# Reshaping a minibinder against a bacterial nucleotidyltransferase family protein

Target sequence: MAASDLFTRKEQDFLKTLLDEGVEFMVVGLAAAALQGVPAVTQDIDLWFAHRGDEKMIGALRKAGVSYIPPSEHNPPLLVGEAADLFDVVAHMHGLGSFEEERAHAKIVKIGRMNLPVLSLERIIASKEATGRPKDLAILPVLRDALRVID

Starting binder, 90 residues: SKEFKREVREVKEEDEEFGGLKPKDFSNGKSKKQLIEFVKDVLKEAKDEDDKKWLKDLLKFAKSYTYFSLDLFAIFLIVLVFKKRIEENQ

Folding the sequences together gives this model.
């Protein structure tokens, strides 16, 4: 499966807008695993932002027709807009270092001319092990098998 | 969260089917005040404590001077989801 098949044209344009505006982010979660060749089915595309809610992020989102609803004690962060229907903003990354530390080791997945930073499969596994929810634990065998093959 | 995003899509489609609102309809102070009143009305009807807390946060967000048009429309859609949930529980 080609990486471009994971995203619609509108979703690719959205990600390109973020990159062109200099927003620092990584794709994480099962979408990140799928981009690295894992045969995983996911309906969500999780984004980890270096500076969640800053002016650069919000401005880039608005340029792409997407509104950012900030988190509170009572609601998660939300992206609202057609291009971002499947995108989620990660509130916390359990079991990992800082964004800067993890970004230094991110994989780069090329989609057309776009160079998409993606959390490595090894780090996805570490994060799911740390989170420990039943759904996270259930997918670990598939991820570990893929890591051995992909190297 | 996935279910919530699907609900937002559904209310948007339903609203559009009946000549619904668009981001440009939230471009002035009158429409902002109308949205604030709508959020307050839904908050009065809400019974679930977590829903009430979320609606209170959305009300604060709707009152922010830095949000207009696109952002206010996003709030409108979210509040429509809560209104639909309340109606389904009656």
């Amino acid at each position: 499966m080609a990486a471009s098949d994971l995203f619609t044209r509108k979703e690719q344009d959205f990600l390109k807008t973020l990159l062109d505006e200099g927003v620092e982010f990584m794709v994480v979660g099962l979408a990140a695993a799928a981009l690295q060749g894992v045969p995983a089915v996911t309906q969500d595309i999780d984004l980890w932002f270096a500076h969640r809610g800053d002016e650069k992020m919000i401005g880039a989102l608005r340029k792409a027709g997407v509104s950012y609803i900030p988190p509170s004690e009572h609601n998660p962060p939300l992206l609202v807009g057609e291009a971002a229907d499947l995108f989620d903003v990660v509130a916390h990354m359990h079991g990992l270092g800082s964004f800067e530390e993890e970004r230094a080791h991110a994989k780069i997945v090329k989609i057309g001319r776009m160079n998409l930073p993606v959390l490595s499969l090894e780090r996805i596994i570490a994060s799911k092990e740390a989170t420990g929810r039943p759904k996270d634990l259930a997918i670990l065998p598939v991820l570990r098998d893929a890591l051995r093959v992909i190297d | 969260s996935k279910e919530f995003k699907r609900e937002v899509r559904e209310v948007k489609e339903e609203d559009e089917e009946f000549g619904g609102l668009k981001p440009k309809d939230f471009s002035n102070g009158k429409s902002k005040k109308q949205l604030i009143e709508f959020v307050k009305d839904v908050l009065k009807e809400a019974k679930d404590e977590d829903d009430k807390k979320w609606l209170k946060d959305l009300l604060k967000f709707a009152k922010s001077y830095t949000y207009f048009s696109l952002d206010l429309f996003a709030i409108f859609l979210i509040v429509l989801v809560f209104k639909k949930r309340i109606e389904e529980n009656q």

The site has three main parts. Target Arg62 and the Gly65 to Ser67 stretch face binder helix 5. Target Ile69 through Pro76, mostly loop, faces helix 4. Target Asp44 and the Leu78 to Asp88 region lie mainly against helix 1.

All structures and binding effects here are a model's predictions, presumably reasonable but not measured. Each round makes replacements in the best design so far, called the template.

## Round 1: Lys53 to Leu, Phe68 to Asn

Problem: Binder Lys53 rests against target His74, while binder Phe68, in a loop, has no lasting contact. What do Leu and Asn do here?

Solution: The design ranks better and becomes the template. Leu53 keeps the contact with target His74, and Asn68 meets target Arg62. The backbones of binder Leu70 and Asp71 gain hydrogen bonds to target Ser67, although binder Lys2 loses its salt bridge to target Asp44. Closer seating of helix 5 may explain the gain.

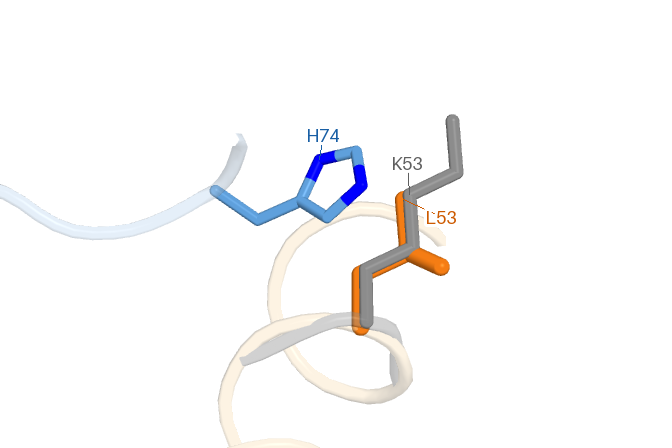
Lys53 to Leu beside target His74, with the old side chain gray, the new one orange and target residues blue. In every panel, a dashed line is a polar contact in that particular model; the description keeps to bonds found in a majority of the models.

## Round 2: Glu16 to Val, Leu53 to Lys

Problem: Binder Glu16 in helix 1 has no regular target partner, and Leu53 touches target His74. How do Val and a return to Lys fare?

Solution: The variant ranks far worse, with no reliable binding arrangement, and is dropped. The starting design docks with Lys53, so suspicion falls on Val16, a poorer helix former, but neither replacement is tested alone.

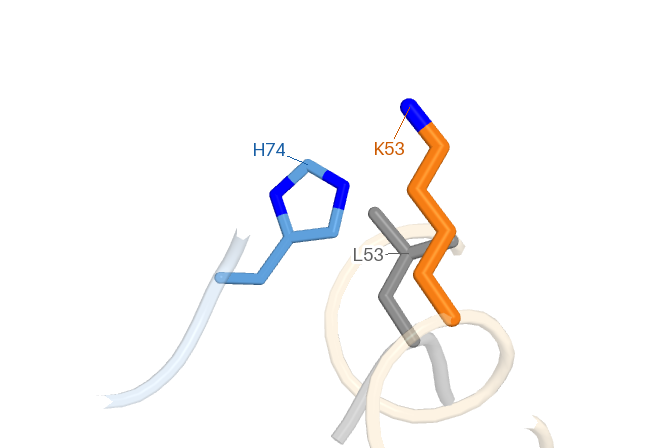
Leu53 to Lys next to target His74.

## Round 3: Lys5 to Phe, Phe61 to Tyr, Asp71 to Asn

Problem: Binder Lys5 hydrogen-bonds to the backbone of target Leu79, Ala84 and Phe87. Binder Phe61 lies on target Ile69 and Pro70, and binder Asp71 pairs with target Arg62 and bonds to Ser67. What follows from replacing all three?

Solution: Binding is predicted to be far worse, and the template stays. The model cannot place this binder with confidence. Phe cannot donate lysine's hydrogen bonds and Asn cannot form a salt bridge, so either loss could contribute.

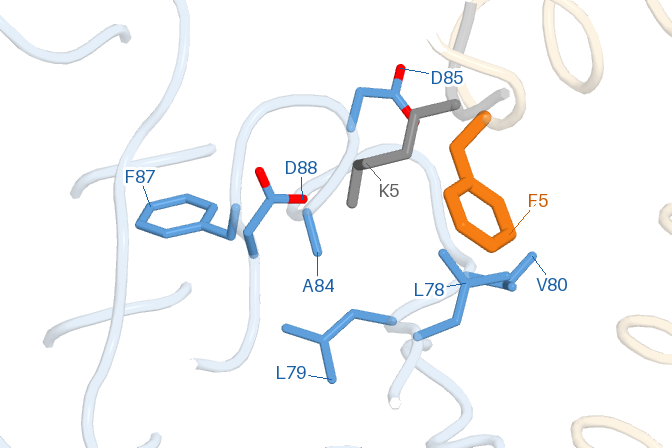
Lys5 to Phe, overlaid on the earlier design's pose, near target Leu79, Ala84, Asp85 and Phe87.

## Round 4: Lys2 to Asn, Ala74 to Trp

Problem: Binder Lys2 touches target Asp44, and binder Ala74 sits against target Val80. What is the effect of shortening one and enlarging the other?

Solution: The pair is expected to hurt and is not kept. Asn2 only grazes the target. Trp74 reaches target Ser67, Val80 and Gly81, but the backbone bonds from binder positions 70 and 71 to target Ser67 disappear. The large ring may push helix 5 out of place.

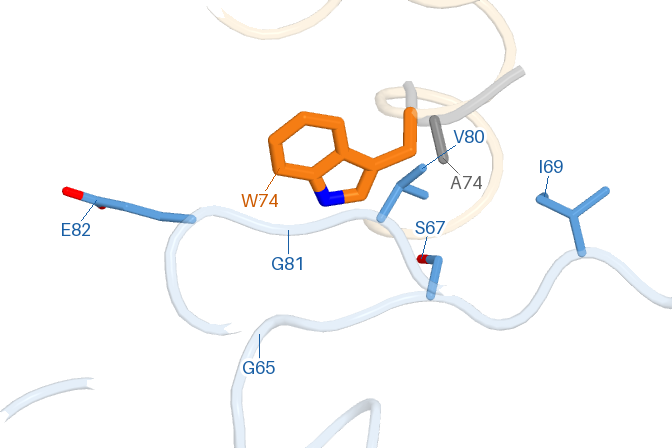
Ala74 to Trp among target Ser67, Val80 and Gly81.

## Round 5: Lys5 to Asp, Arg9 to Lys, Leu70 to Tyr

Problem: Binder Lys5 bonds to the target backbone, Arg9 brushes target Asp85, and binder Leu70 covers target Arg62, Gly65 and Val66. How do Asp, Lys and Tyr compare?

Solution: They rank far worse, yield no dependable pose and are discarded. Asp5 would bring negative charge toward backbone oxygens and target Asp85 and Asp88, a plausible cause, though the other replacements may share the blame.

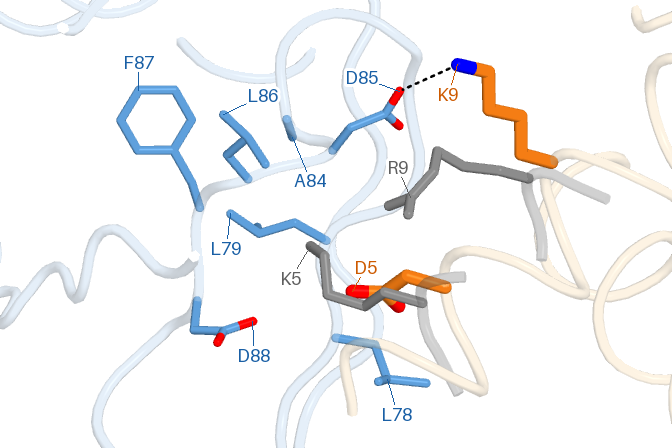
Lys5 to Asp and Arg9 to Lys near target Ala84, Asp85, Phe87 and Asp88.

## Round 6: Trp54 to Arg, Asp57 to Glu, Leu70 to Gln

Problem: Binder Trp54 leans on target Asn75 and Pro76, Asp57 bonds to target Ser72, and binder Leu70 covers target Arg62, Gly65 and Val66. What happens with Arg, Glu and Gln?

Solution: This set is predicted to improve binding and becomes the template. Arg54 hydrogen-bonds to target Asn75. Glu57 bonds along the target loop from Ser72 to Asn75, despite approaching the like-charged Glu73. Gln70 bonds to the backbone of target Val66. Polar side chains seem to suit these exposed loops, though the credit cannot be divided.

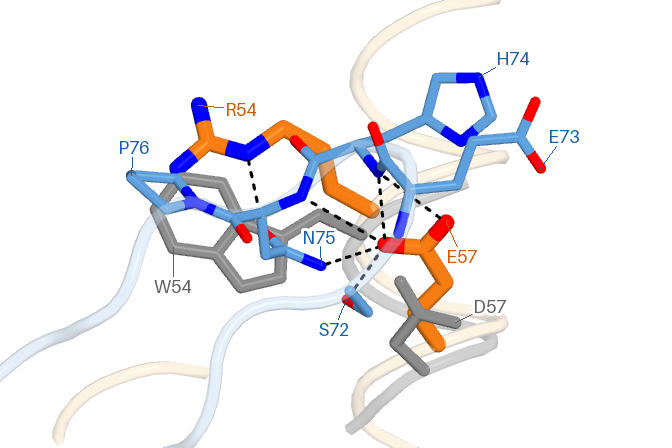
Asp57 to Glu and Trp54 to Arg along target Ser72 through Pro76.

## Round 7: Ser1 to Phe, Leu53 to Ile, Phe61 to Tyr

Problem: Binder Ser1 bonds to target Asp88, Leu53 touches target His74, and Phe61 lies on target Ile69 and Pro70. How does the design respond to Phe, Ile and Tyr?

Solution: It ranks worse, so the template stands. Phe1 trades the hydrogen bond for contact with target Pro76, Pro77, Leu78 and Asp88. Ile53 and Tyr61 keep their predecessors' partners, while binder Glu57 loses its bond to the backbone of target Glu73. The lost polar contacts may outweigh the added packing.

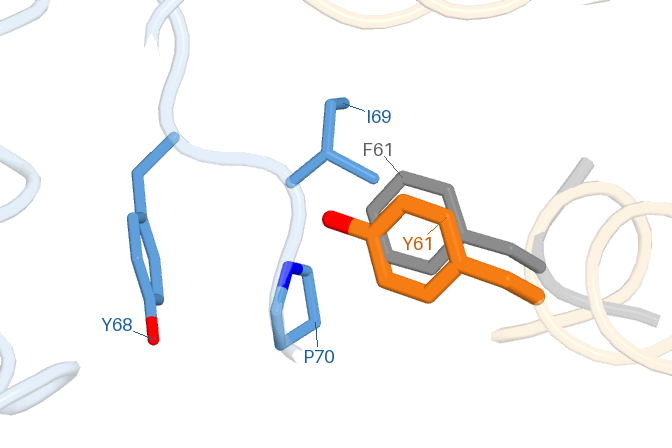
Phe61 to Tyr beside target Ile69 and Pro70.

## Round 8: Glu57 to Asp, Tyr67 to Leu, Phe73 to Tyr

Problem: Binder Glu57 bonds to target Ser72 through Asn75, close to the negative Glu73. Binder Tyr67 and Phe73 make no sustained target contact. What do Asp, Leu and Tyr change?

Solution: The variant is predicted to bind better and is the new template. Asp57 retains bonds to target Ser72, His74 and the Glu73 backbone without the close approach of like charges, which may explain the gain. Leu67 skims target Arg62 and Tyr73 stays clear of the target, but either could act indirectly. Binder Lys5 also gains a bond to the backbone of target Asp85.

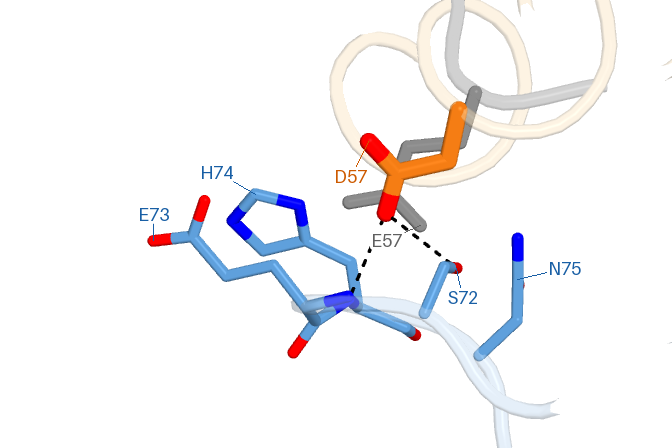
Glu57 to Asp at target Ser72, Glu73, His74 and Asn75.

## Round 9: Leu53 to Phe, Leu67 to Met, Ala74 to Arg

Problem: Binder Leu53 meets target His74, Leu67 skims target Arg62, and binder Ala74 faces target Val80. What comes of three longer side chains?

Solution: The design ranks far worse and is set aside, with no trustworthy complex to inspect. Arg74 may be too large for the space by target Val80, as suspected for Trp, but its effect is not isolated.

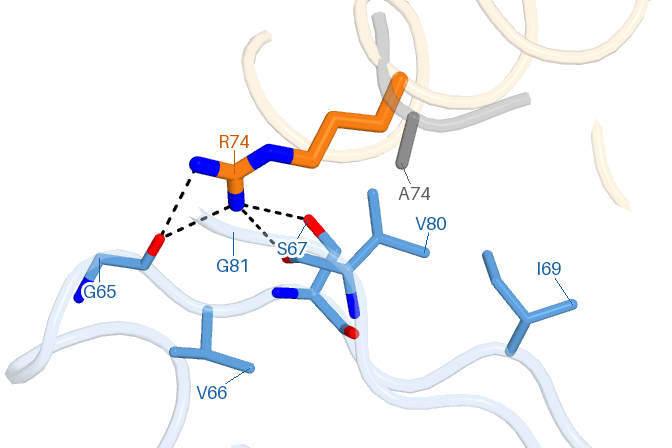
Ala74 to Arg near target Ser67, Ile69 and Val80.

## Round 10: Lys2 to Arg, Leu53 to Trp, Asp71 to Pro

Problem: Binder Lys2 touches target Asp44, and Leu53 touches target His74. Binder Asp71 holds target Arg62 and Ser67. How do Arg, Trp and Pro perform?

Solution: They are expected to hurt greatly and are not adopted. Docking becomes uncertain. Pro71 is a likely culprit, since it lacks both the charge for target Arg62 and a backbone NH to donate a hydrogen bond.

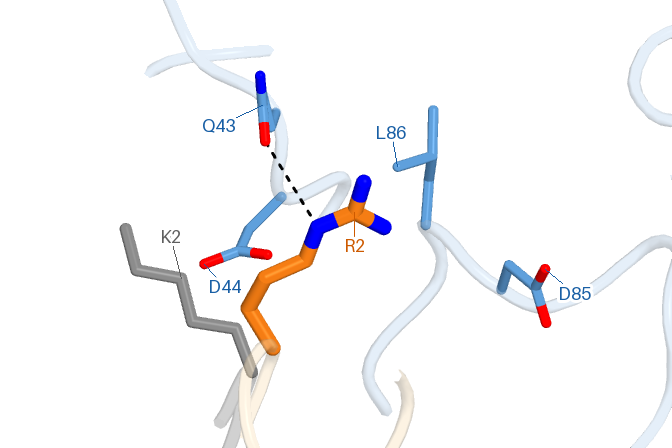
Lys2 to Arg near target Gln43, Asp44 and Asp85.

## Round 11: Arg6 to Leu, Asp57 to Ser, Ile78 to Leu

Problem: Binder Arg6 has no regular partner, Asp57 bonds to target Ser72 through His74, and binder Ile78 contacts target Ile69 and Leu78. Where do these replacements leave the design?

Solution: It ranks worse, and the template is retained. Leu6 remains out of contact, binder Leu78 adds target Val80, and binder Arg9 gains a salt bridge to target Asp85. Ser57, however, bonds only to target Ser72, and binder Lys5 and Arg54 each lose a bond. Ser probably cannot stand in for the carboxylate's network.

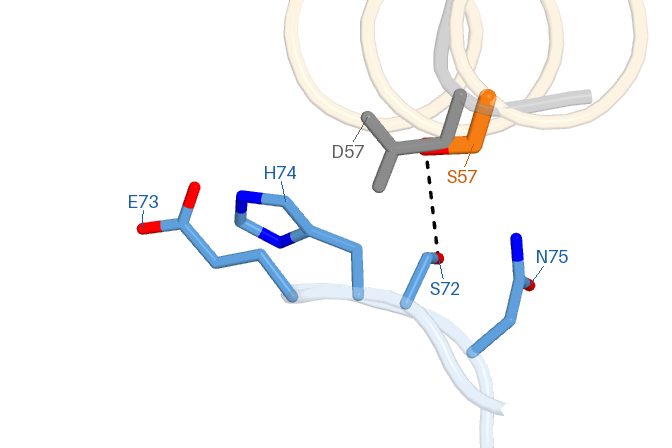
Asp57 to Ser at target Ser72, Glu73 and His74.

## Round 12: Val8 to Ile, Leu67 to Ile, Asp71 to Gln

Problem: Binder Val8 grazes target Val80, Leu67 skims target Arg62, and binder Asp71 holds target Arg62 and Ser67. What do two isoleucines and a neutral Gln do?

Solution: They are predicted to impair binding and are left behind. Ile8 rests on target Val80, while Ile67 loses touch. Gln71 bonds to the backbone of target Tyr68 instead of holding Arg62 and Ser67, and binder Thr66 and Gln70 lose bonds too. Despite new contacts elsewhere, removing the salt bridge seems to unsettle this corner.

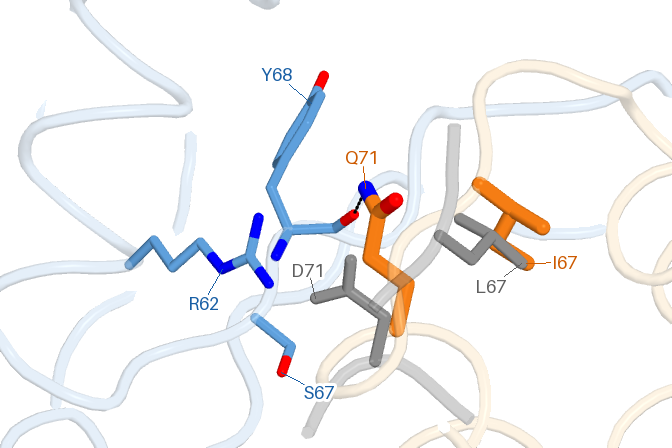
Asp71 to Gln and Leu67 to Ile near target Arg62, Ser67 and Tyr68.

## Round 13: Phe61 to Trp, Asn68 to Tyr

Problem: Binder Phe61 lies on target Ile69 and Pro70, and binder Asn68 touches target Arg62. What is the result of larger, aromatic side chains?

Solution: The variant ranks far worse and is dropped. Both new residues keep the same partners, and binder Asp57 loses its bond to the backbone of target Glu73. These contacts do not explain so large a decline.

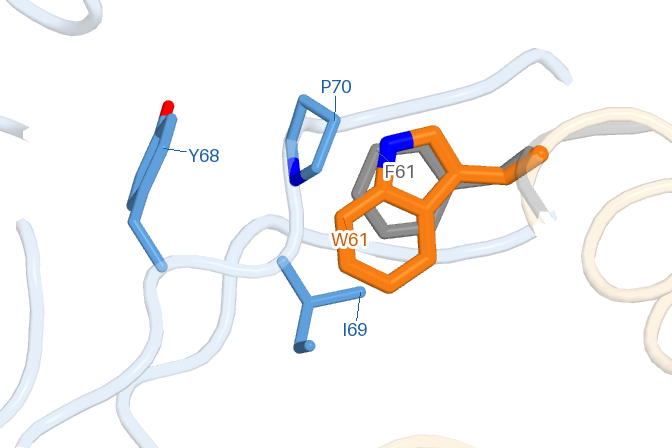
Phe61 to Trp beside target Ile69 and Pro70.

## Round 14: Ser1 to Tyr, Asp57 to Tyr, Ile78 to Asn

Problem: Binder Ser1 brushes target Asp88, Asp57 bonds to target Ser72 through His74, and binder Ile78 contacts target Ile69 and Leu78. How do two tyrosines and an Asn fare?

Solution: Predicted binding is far worse, with no convincing pose, so the template stays. Tyr57 removes the loop-binding carboxylate, and Asn78 puts a polar group against a hydrophobic patch. Either could be costly.

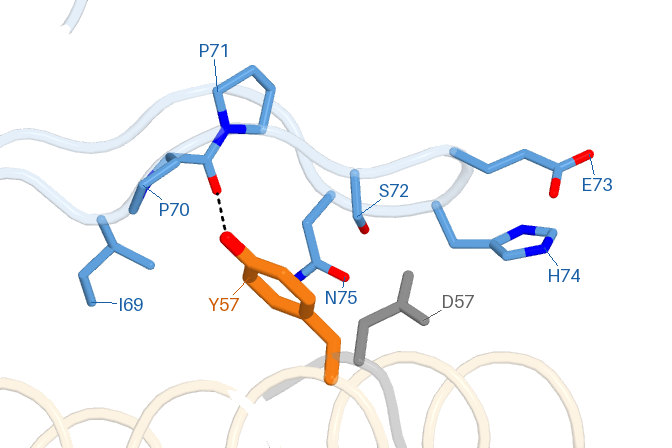
Asp57 to Tyr along target Ile69 through Asn75.

## Round 15: Lys5 to Met, Leu53 to Tyr, Ala74 to Leu

Problem: Binder Lys5 bonds to the backbone of target Ala84, Asp85 and Phe87 and pairs with Asp88. Binder Leu53 meets target His74, and binder Ala74 meets target Val80. What do Met, Tyr and Leu bring?

Solution: The set ranks far worse and is discarded, its placement unresolved. Met has roughly lysine's reach without the charged tip, which may be what matters. Crowding at binder positions 53 and 74 is also possible.

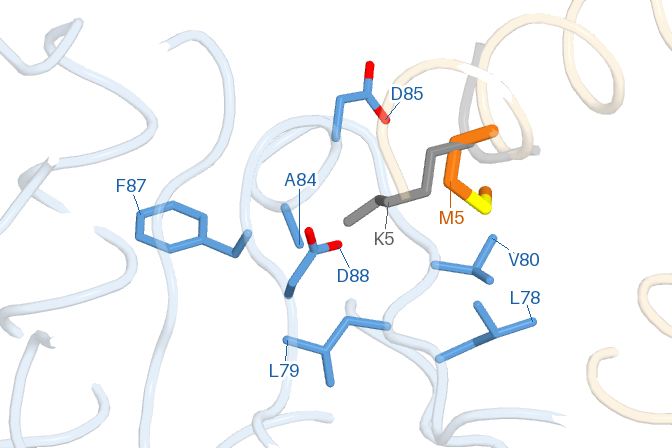
Lys5 to Met near target Ala84, Asp85, Phe87 and Asp88.

## Round 16: Phe4 to Tyr, Lys5 to His, Arg6 to Gln

Problem: Binder Phe4 rests on target Leu78, Lys5 engages the target from Ala84 to Asp88, and Arg6 has no regular partner. What happens with Tyr, His and Gln?

Solution: The replacements are expected to hurt, and the template is kept. Tyr4 loses target Leu78, and Gln6 stays out of contact. His5 bonds to target Asp88 and the backbone of Asp85 and Phe87, but lacks the salt bridge and the Ala84 bond. It appears to be only a partial substitute for Lys.

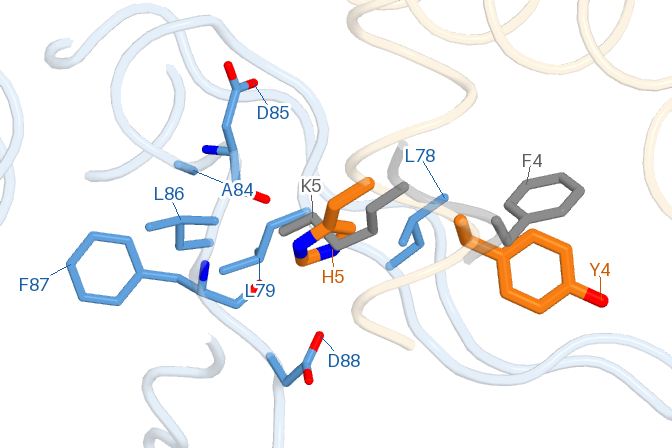
Lys5 to His and Phe4 to Tyr near target Leu78, Asp85, Phe87 and Asp88.

## What the predictions favor

The round 8 design is the best overall. It ranks far better than the start and has a confidently predicted interface. It carries Leu53, Arg54, Leu67, Asn68, Gln70 and Tyr73, with position 57 back at Asp.

Final sequence: SKEFKREVREVKEEDEEFGGLKPKDFSNGKSKKQLIEFVKDVLKEAKDEDDKLRLKDLLKFAKSYTLNSQDLYAIFLIVLVFKKRIEENQ

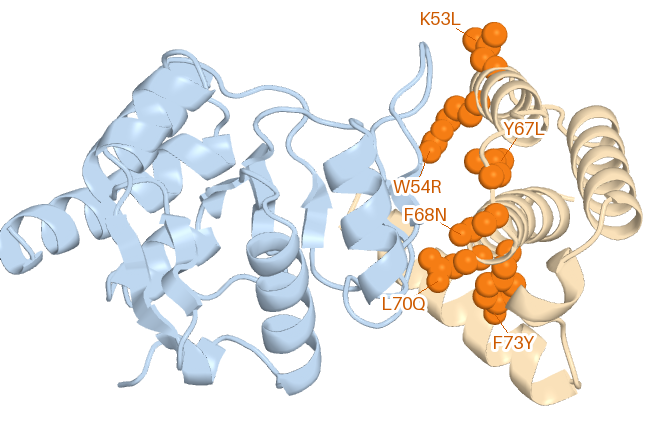
The final complex, with the target pale blue, the binder pale orange and side chains that differ from the start as orange spheres.

Every round combines replacements, so preferences at single positions are inferences. The predictions favor three charged anchors on the binder: Lys5 for the target backbone near Asp85 and for Asp88, Asp57 for the target's Ser72 to His74 loop, and Asp71 for target Arg62 and Ser67. Polar binder residues support them, with Arg54 at target Asn75, Asn68 at target Arg62 and Gln70 at target Val66 and Ser67.

Between the anchors, the predictions favor closely fitted hydrophobic groups: binder Phe4 and Ile78 on target Leu78, Phe61 on target Ile69 and Pro70, Leu53 on target His74, and a small Ala74 against target Val80. They argue against removing an anchor's charge, enlarging binder positions 61 or 74, placing aromatic rings at 53, or trading hydrogen bonds for extra packing.